# Mutations in a helical minibinder against a Sunxiuqinia sigma factor

The surface covered by the binder was a largely helical patch near the N-terminus of a sigma-70 family RNA polymerase sigma factor from Sunxiuqinia. Aromatic side chains ran through its middle, with charged and polar groups around them. The starting design, a 63-residue minibinder, laid two helices across this patch.

Target sequence (possibly a single domain of the protein): MGHSDSDYLGDIFEKQFRDLYFYGMKLVPISELVKDTIQDLFTELCDQKQRPREIQNIEAYLFVSLRRELLRRVEKLRKNNSIEETPIESFVFSEEDFLVDKESGAAVSQQLIKCLDELTDRQREVILLRFKHEMEFSEIGKVLEMNVQSVRNLLFRALEKIRKKITLFRDGEVHDLEVFLFAIFRKR

Starting binder: MTEEEKEEAREEFRRQIKALFDRLFDMLGELRRRGEGPEAVARVLSEIREEFKEESRAYLDAL

In silico complex, binder last:
């Protein structure tokens, strides 16, 4: 029993750590805080009464837990340090987040980044969860504490903004923005 | 096992996990500085995975 659980947790750690760290840094770009929070999440998985295998959709569970705990820790830091009004820009994208196509390359990713900068934090977050982390709508709903229809509406509005601003889609040269977004995000 | 012994095991596990994470981030930082690709990152994660398995097994066995 214990050996099976440790193997399972090891597999989850290897599969999920990079995604959790990337997501955490996009939500709160404070490296030590994100590192400590992820460490605590995996420590708690070993220490809790519910066996890890009994958690349905452990991957979504970890994203939910990370988001909640990071936001809680940031709020504590603000109250303790009187930095309540310090803005934290979440989900800021850069060229390194995307694959570069040598033929059309940097121009398309630069247009995408500019467009993403004009979205709300929530719109950028749903884009990331859907296309970088490849989450289903129900999973995104759990992470964002939104019902599935609200997730769909949020994503639709974000996609419409992107479609209107990026030259390839605005001019009708590319028809499937979702396929494009799944392909352009760097996965590893 | 007494409650005190359980607490000591938990604290030891936390220390070992912290050391493991410190090594992970040090190794990833070095790979980034060298411009190493995703295959090197995967090897580091696999190595740390095995250490995590060993520490979690030791902790669970102590319970």
């Amino acid at each position: 029993m214990g050996h099976s659980d440790s193997d399972y947790l090891g597999d989850i750690f290897e599969k999920q750590f990079r995604d959790l760290y990337f997501y955490g840094m996009k939500l709160v770009p404070i490296s030590e805080l994100v590192k400590d929070t992820i460490q605590d999440l995996f420590t708690e998985l070993c220490d809790q009464k519910q066996r890890p295998r009994e958690i349905q959709n452990i991957e979504a569970y970890l994203f939910v837990s990370l988001r909640r705990e990071l936001l809680r820790r940031v709020e504590k830091l603000r109250k303790n340090n009187s930095i309540e009004e310090t803005p934290i820009e979440s989900f800021v994208f850069s060229e390194e987040d995307f694959l570069v196509d040598k033929e059309s390359g940097a121009a398309v990713s630069q247009q995408l980044i500019k467009c993403l900068d004009e979205l709300t934090d929530r719109q950028r977050e749903v884009i990331l969860l859907r296309f970088k982390h490849e989450m289903e709508f129900s999973e995104i709903g759990k992470v964002l504490e939104m019902n599935v229809q609200s997730v769909r509406n949020l994503l639709f509005r974000a996609l419409e903004k992107i479609r209107k601003k990026i030259t390839l889609f605005r001019d009708g040269e590319v028809h499937d923005l979702e396929v494009f977004l799944f392909a352009i995000f760097r996965k590893r | 096992m007494t409650e005190e012994e359980k607490e000591e095991a938990r604290e030891e596990f936390r220390r070992q996990i912290k050391a493991l994470f410190d090594r992970l981030f040090d190794m990833l930082g070095e790979l980034r500085r060298r411009g190493e690709g995703p295959e090197a990152v995967a090897r580091v994660l696999s190595e740390i995975r095995e250490e995590f398995k060993e520490e979690s097994r030791a902790y669970l066995d102590a319970l």

All structures and binding outcomes described here were computed, and none was measured. Each variant was made from the running best, initially the starting design, and compared with it.

## 1. R32W/L45Q

The predicted verdict on R32W/L45Q was much weaker binding. Binder R32, in helix 1, had made no lasting target contact, whereas L45, in helix 2, had rested against target F17 and R18. The variant could not be placed reliably on the target. A polar amide may have suited the aromatic surface poorly, but the two mutations could not be separated.

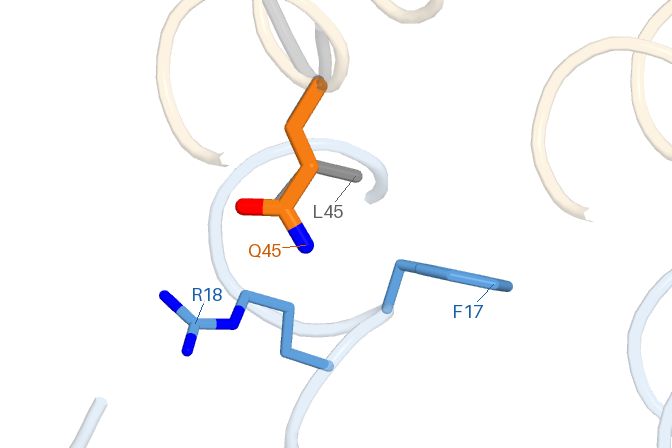
L45Q near target F17 and R18, with the variant overlaid on the earlier pose and the old side chain gray, the new one orange and target residues blue. Throughout, dashed lines are the polar contacts of just the one model drawn; the text counts only contacts that most of the models share.

## 2. F21S

Introducing F21S lowered predicted binding. From helix 1, the phenylalanine had reached target F13, K35, I38 and Q39. With serine, no dependable binding mode emerged, probably because so small and polar a side chain left this mostly nonpolar site unfilled.

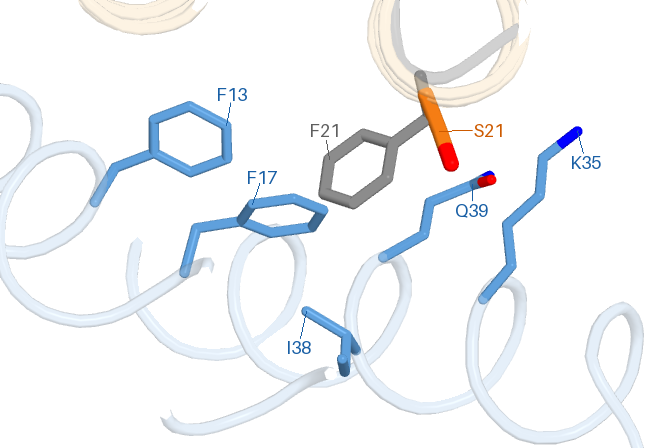
F21S, overlaid on the earlier pose, among target F13, F17, K35, I38 and Q39.

## 3. L45R

When L45R was examined, modelled binding was greatly diminished. The leucine's contacts with target F17 and R18 gave way to an uncertain arrangement. Arginine would bring positive charge beside target R18 while removing a hydrophobic partner for its neighbour F17, and either effect could have contributed.

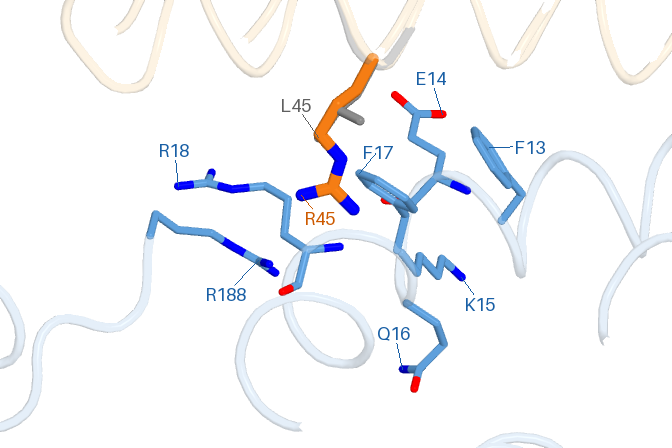
L45R, overlaid on the earlier pose, near target F13, E14, F17, R18 and R188.

## 4. F21H/F52I

The computed grip of F21H/F52I loosened sharply, and its position on the target was unresolved. Binder F21 had occupied the site around target F13 and I38, while F52, in helix 2, had lain against target L9, G10 and F42. Histidine is more polar than phenylalanine and isoleucine is shorter, so both hydrophobic contacts may have suffered.

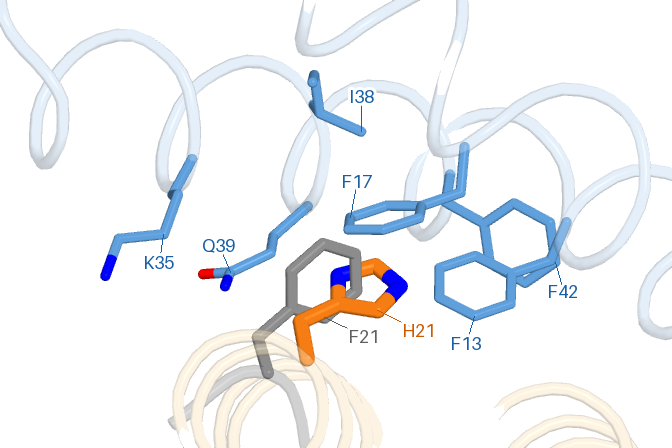
F21H with target F13, F17, K35, I38, Q39 and F42.

## 5. R14M

For R14M, the prediction was much poorer binding. This helix 1 arginine had touched target T43 and formed a salt bridge with target E44. The methionine variant had no well-defined placement. Methionine cannot make that ion pair, which may have mattered in this early design.

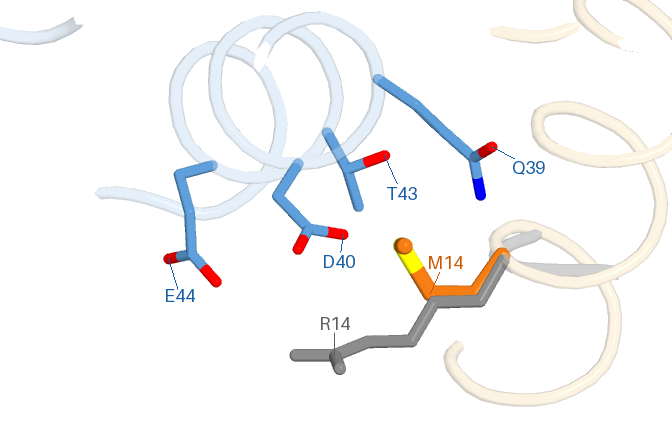
R14M, overlaid on the earlier pose, beside target Q39, D40, T43 and E44.

## 6. R49M/R57S

Introducing R49M/R57S cut expected binding severely and left the docking uncertain. In helix 2, R49 had formed salt bridges with target D11 and E14, while R57 had paired with target D7 and hydrogen-bonded to target H3. Removing both positive charges plausibly cost the helix its hold on this acidic stretch, although their separate contributions were unknown.

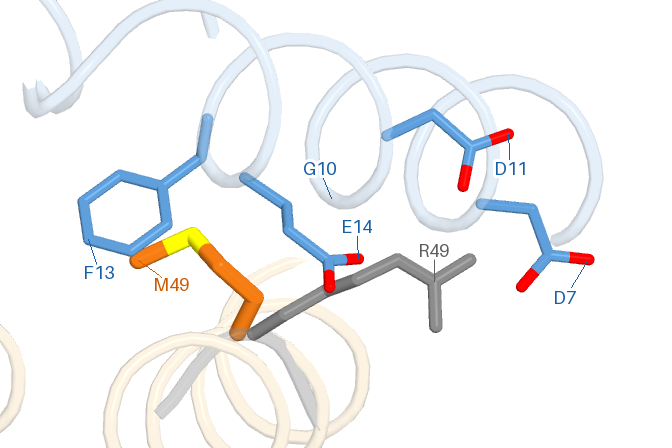
R49M, overlaid on the earlier pose, facing target D7, G10, D11, F13 and E14.

## 7. S56R

With S56R, predicted binding was greatly enhanced. The helix 2 serine had only grazed target S6 and C46. Arginine lay against target S6, L9 and C46, hydrogen-bonding to S6 and to the backbone of C46. Its length and polar tip appeared to bridge a gap that serine could not. Elsewhere, binder L28, P38 and L45 gained contacts with target F17, R188 and F13, respectively. This variant became the running best.

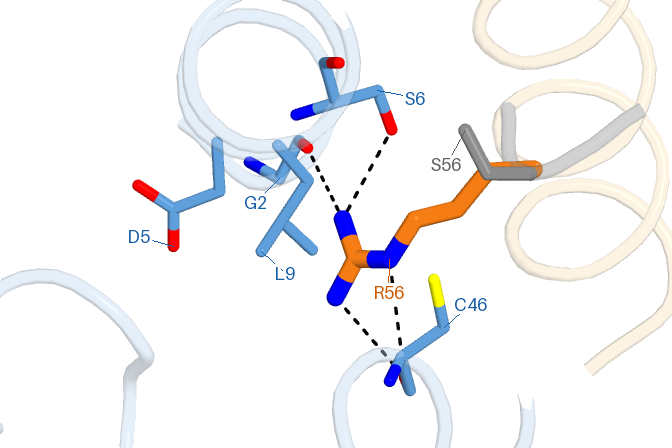
S56R among target G2, D5, S6, L9 and C46.

## 8. I17Y/D22Y

The modelled grip of I17Y/D22Y slackened greatly, with no trustworthy complex obtained. In helix 1, I17 had sat at the margin of target Q39 and T43, and D22 had paired with target K35. Crowding by the bulky tyrosines or loss of the charge pair could have been responsible.

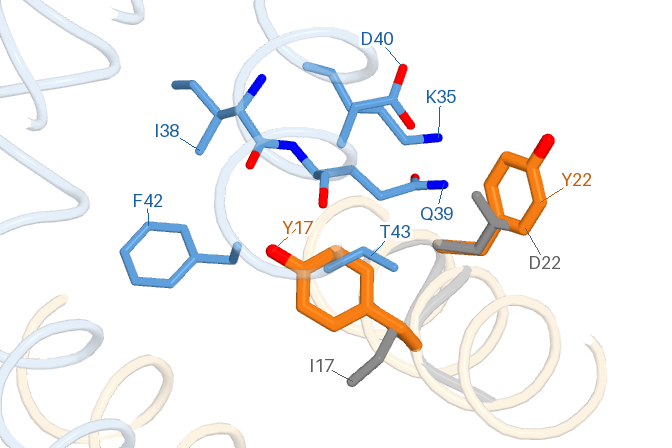
I17Y/D22Y, overlaid on the earlier pose, near target K35, I38, Q39, D40, F42 and T43.

## 9. R49K/F52Y

The computed verdict on R49K/F52Y was far weaker binding. Binder K49 preserved the salt bridges to target D11 and E14. Binder Y52 stayed against target L9, F42 and C46, exchanged target G10 for F13, and hydrogen-bonded to the backbone of F42. Meanwhile, binder R56 lost its bond to the target C46 backbone, and binder D22 its pairing with target K35. These shifts did not clearly explain so large a decline, though the added hydroxyl may have fitted poorly.

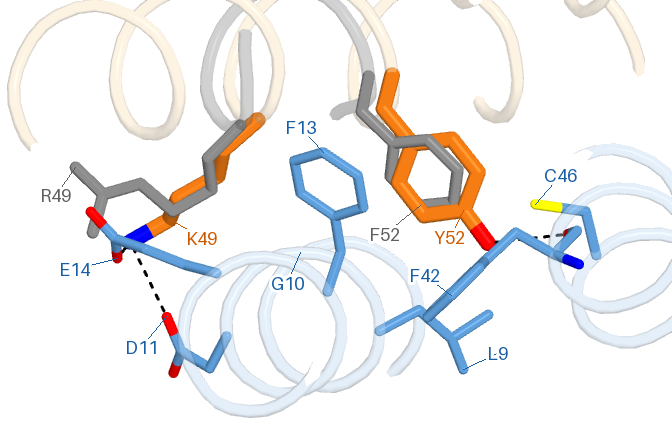
R49K/F52Y with target L9, G10, D11, F13, E14, F42 and C46.

## 10. A42D/R49K

Introducing A42D/R49K raised predicted binding. In helix 2, A42 had scarcely reached target E14 and R18, whereas aspartate formed salt bridges with target R18 and R188. Binder K49 retained the arginine's contacts, and the backbone of binder P38 gained a hydrogen bond to target R18, although the binder D22 bridge to target K35 lapsed.

The new charge pairing was a plausible source of the gain, but A42D was not tested alone. The tolerance of lysine here also pointed to F52Y as the likelier liability in variant 9. Both mutations joined S56R in the running best.

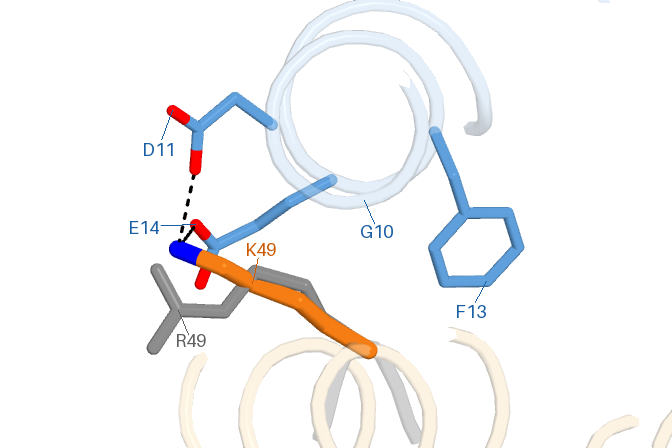
R49K beside target G10, D11, F13 and E14.

## 11. K18L

When K18L was examined, expected binding fell steeply. The helix 1 lysine had leaned against target Q39, and the leucine variant found no convincing orientation. Branched, nonpolar leucine may have suited this polar edge poorly, but that modest contact did not account for the size of the loss.

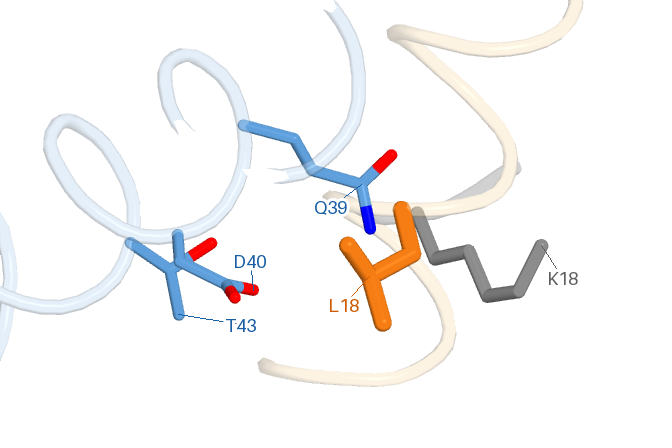
K18L, overlaid on the earlier pose, near target Q39, D40 and T43.

## 12. L28F

The predicted grip of L28F neither tightened nor loosened appreciably. Both side chains met target F17 from helix 1, so the larger ring found no new partner. Small gains and losses elsewhere apparently balanced, and the running best kept its leucine.

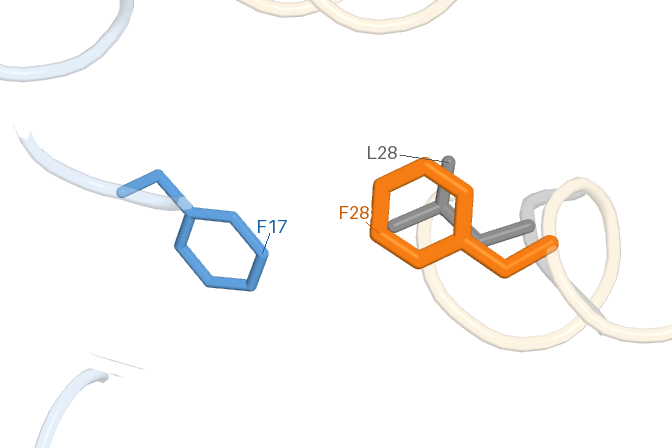
L28F against target F17.

## 13. D22E/L24F

For D22E/L24F, the modelled verdict was weaker binding. Binder D22 had only brushed target Q39 in the running best, and glutamate made no persistent contact. Binder F24, also in helix 1, met target F13 and F17 just as leucine had. However, binder F25 lost target Y21, binder K53 lost target G10, and binder R56 lost its hydrogen bond to target S6. The added bulk of either mutation may have shifted the helices.

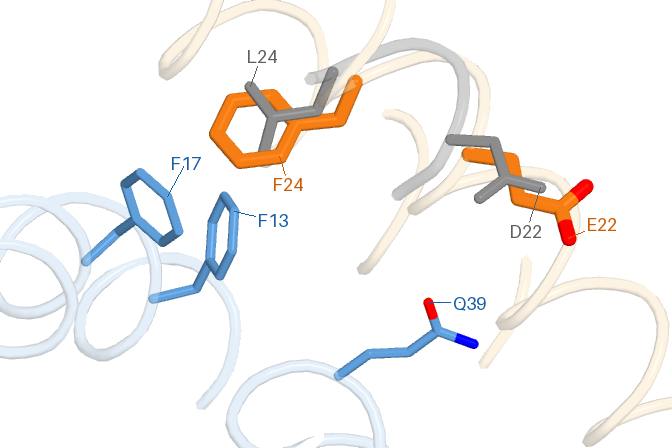
D22E/L24F with target F13, F17 and Q39.

## 14. R14A/F21T

Introducing R14A/F21T reduced computed binding. Binder A14 gave up the salt bridge to target E44 and hardly reached target T43. Binder T21 kept target F13 and Q39, hydrogen-bonded to the latter, and exchanged target F42 for F17. The decline was consistent with the earlier losses at both positions, suggesting that a new hydrogen bond could not compensate for shortening these side chains.

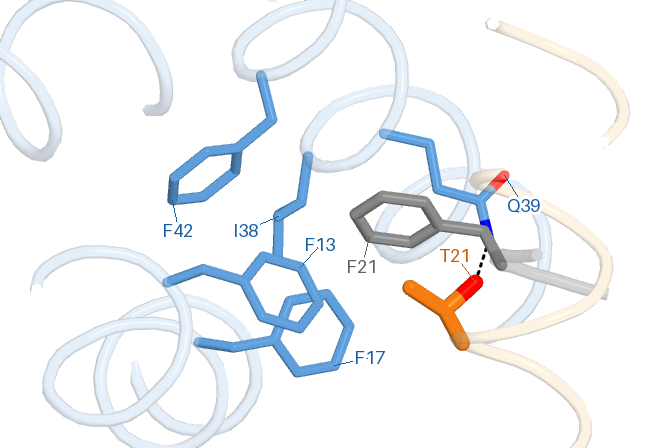
F21T among target F13, F17, I38, Q39 and F42.

## 15. L45M

With L45M, predicted binding was enhanced. Methionine kept the leucine's contacts with target F13, F17 and R18 and extended to target E14. Unlike the glutamine and arginine tried earlier, it offered reach and flexibility while remaining hydrophobic, which probably improved the fit. Binder F21 traded target F42 for K35 and I38, and binder D22 regained target K35. Binder R14 lost its bridge to target E44, so that pairing was evidently dispensable here. This variant became the running best.

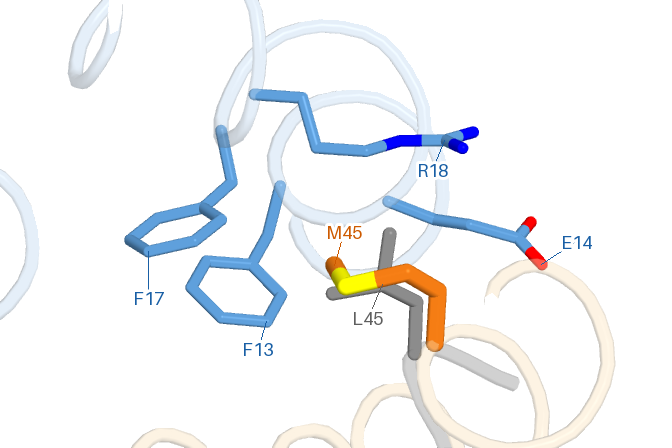
L45M against target F13, E14, F17 and R18.

## The final design and the preferences of the target

The best design overall carried A42D/L45M/R49K/S56R. It was predicted to bind far better than the starting design, with a confidently modelled interface.

Final binder: MTEEEKEEAREEFRRQIKALFDRLFDMLGELRRRGEGPEAVDRVMSEIKEEFKEERRAYLDAL

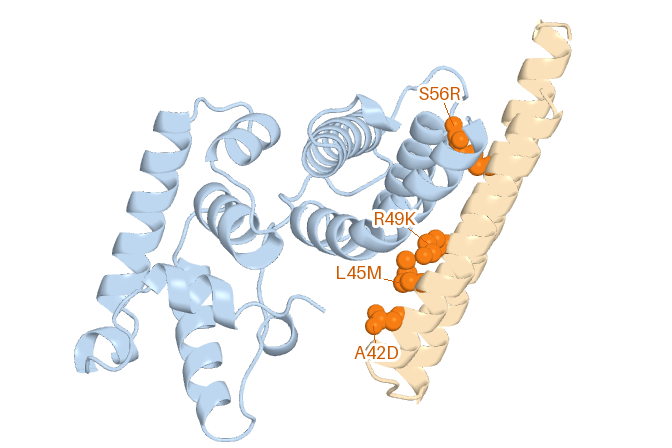
The whole final complex, with the target pale blue, the binder pale orange and side chains that differ from the start shown as orange spheres.

The predictions favored a hydrophobic centre: phenylalanine at binder positions 21 and 52, and methionine at 45, together covering target L9, F13, F17, I38 and F42. Around it, they favored complementary charges, with basic binder residues at 49, 53 and 57 facing target D7, D11 and E14, and aspartate at 42 facing target R18 and R188. Arginine at binder position 56, spanning target S6 and C46, gave the largest predicted gain from a single mutation.

The predictions disfavored small or polar residues at binder position 21, positive charge at 45, and hydrophobic replacements for binder R14 and K18. Extra aromatic bulk at binder positions 17, 22, 24 and 28 brought no predicted benefit, although only position 28 was tested alone.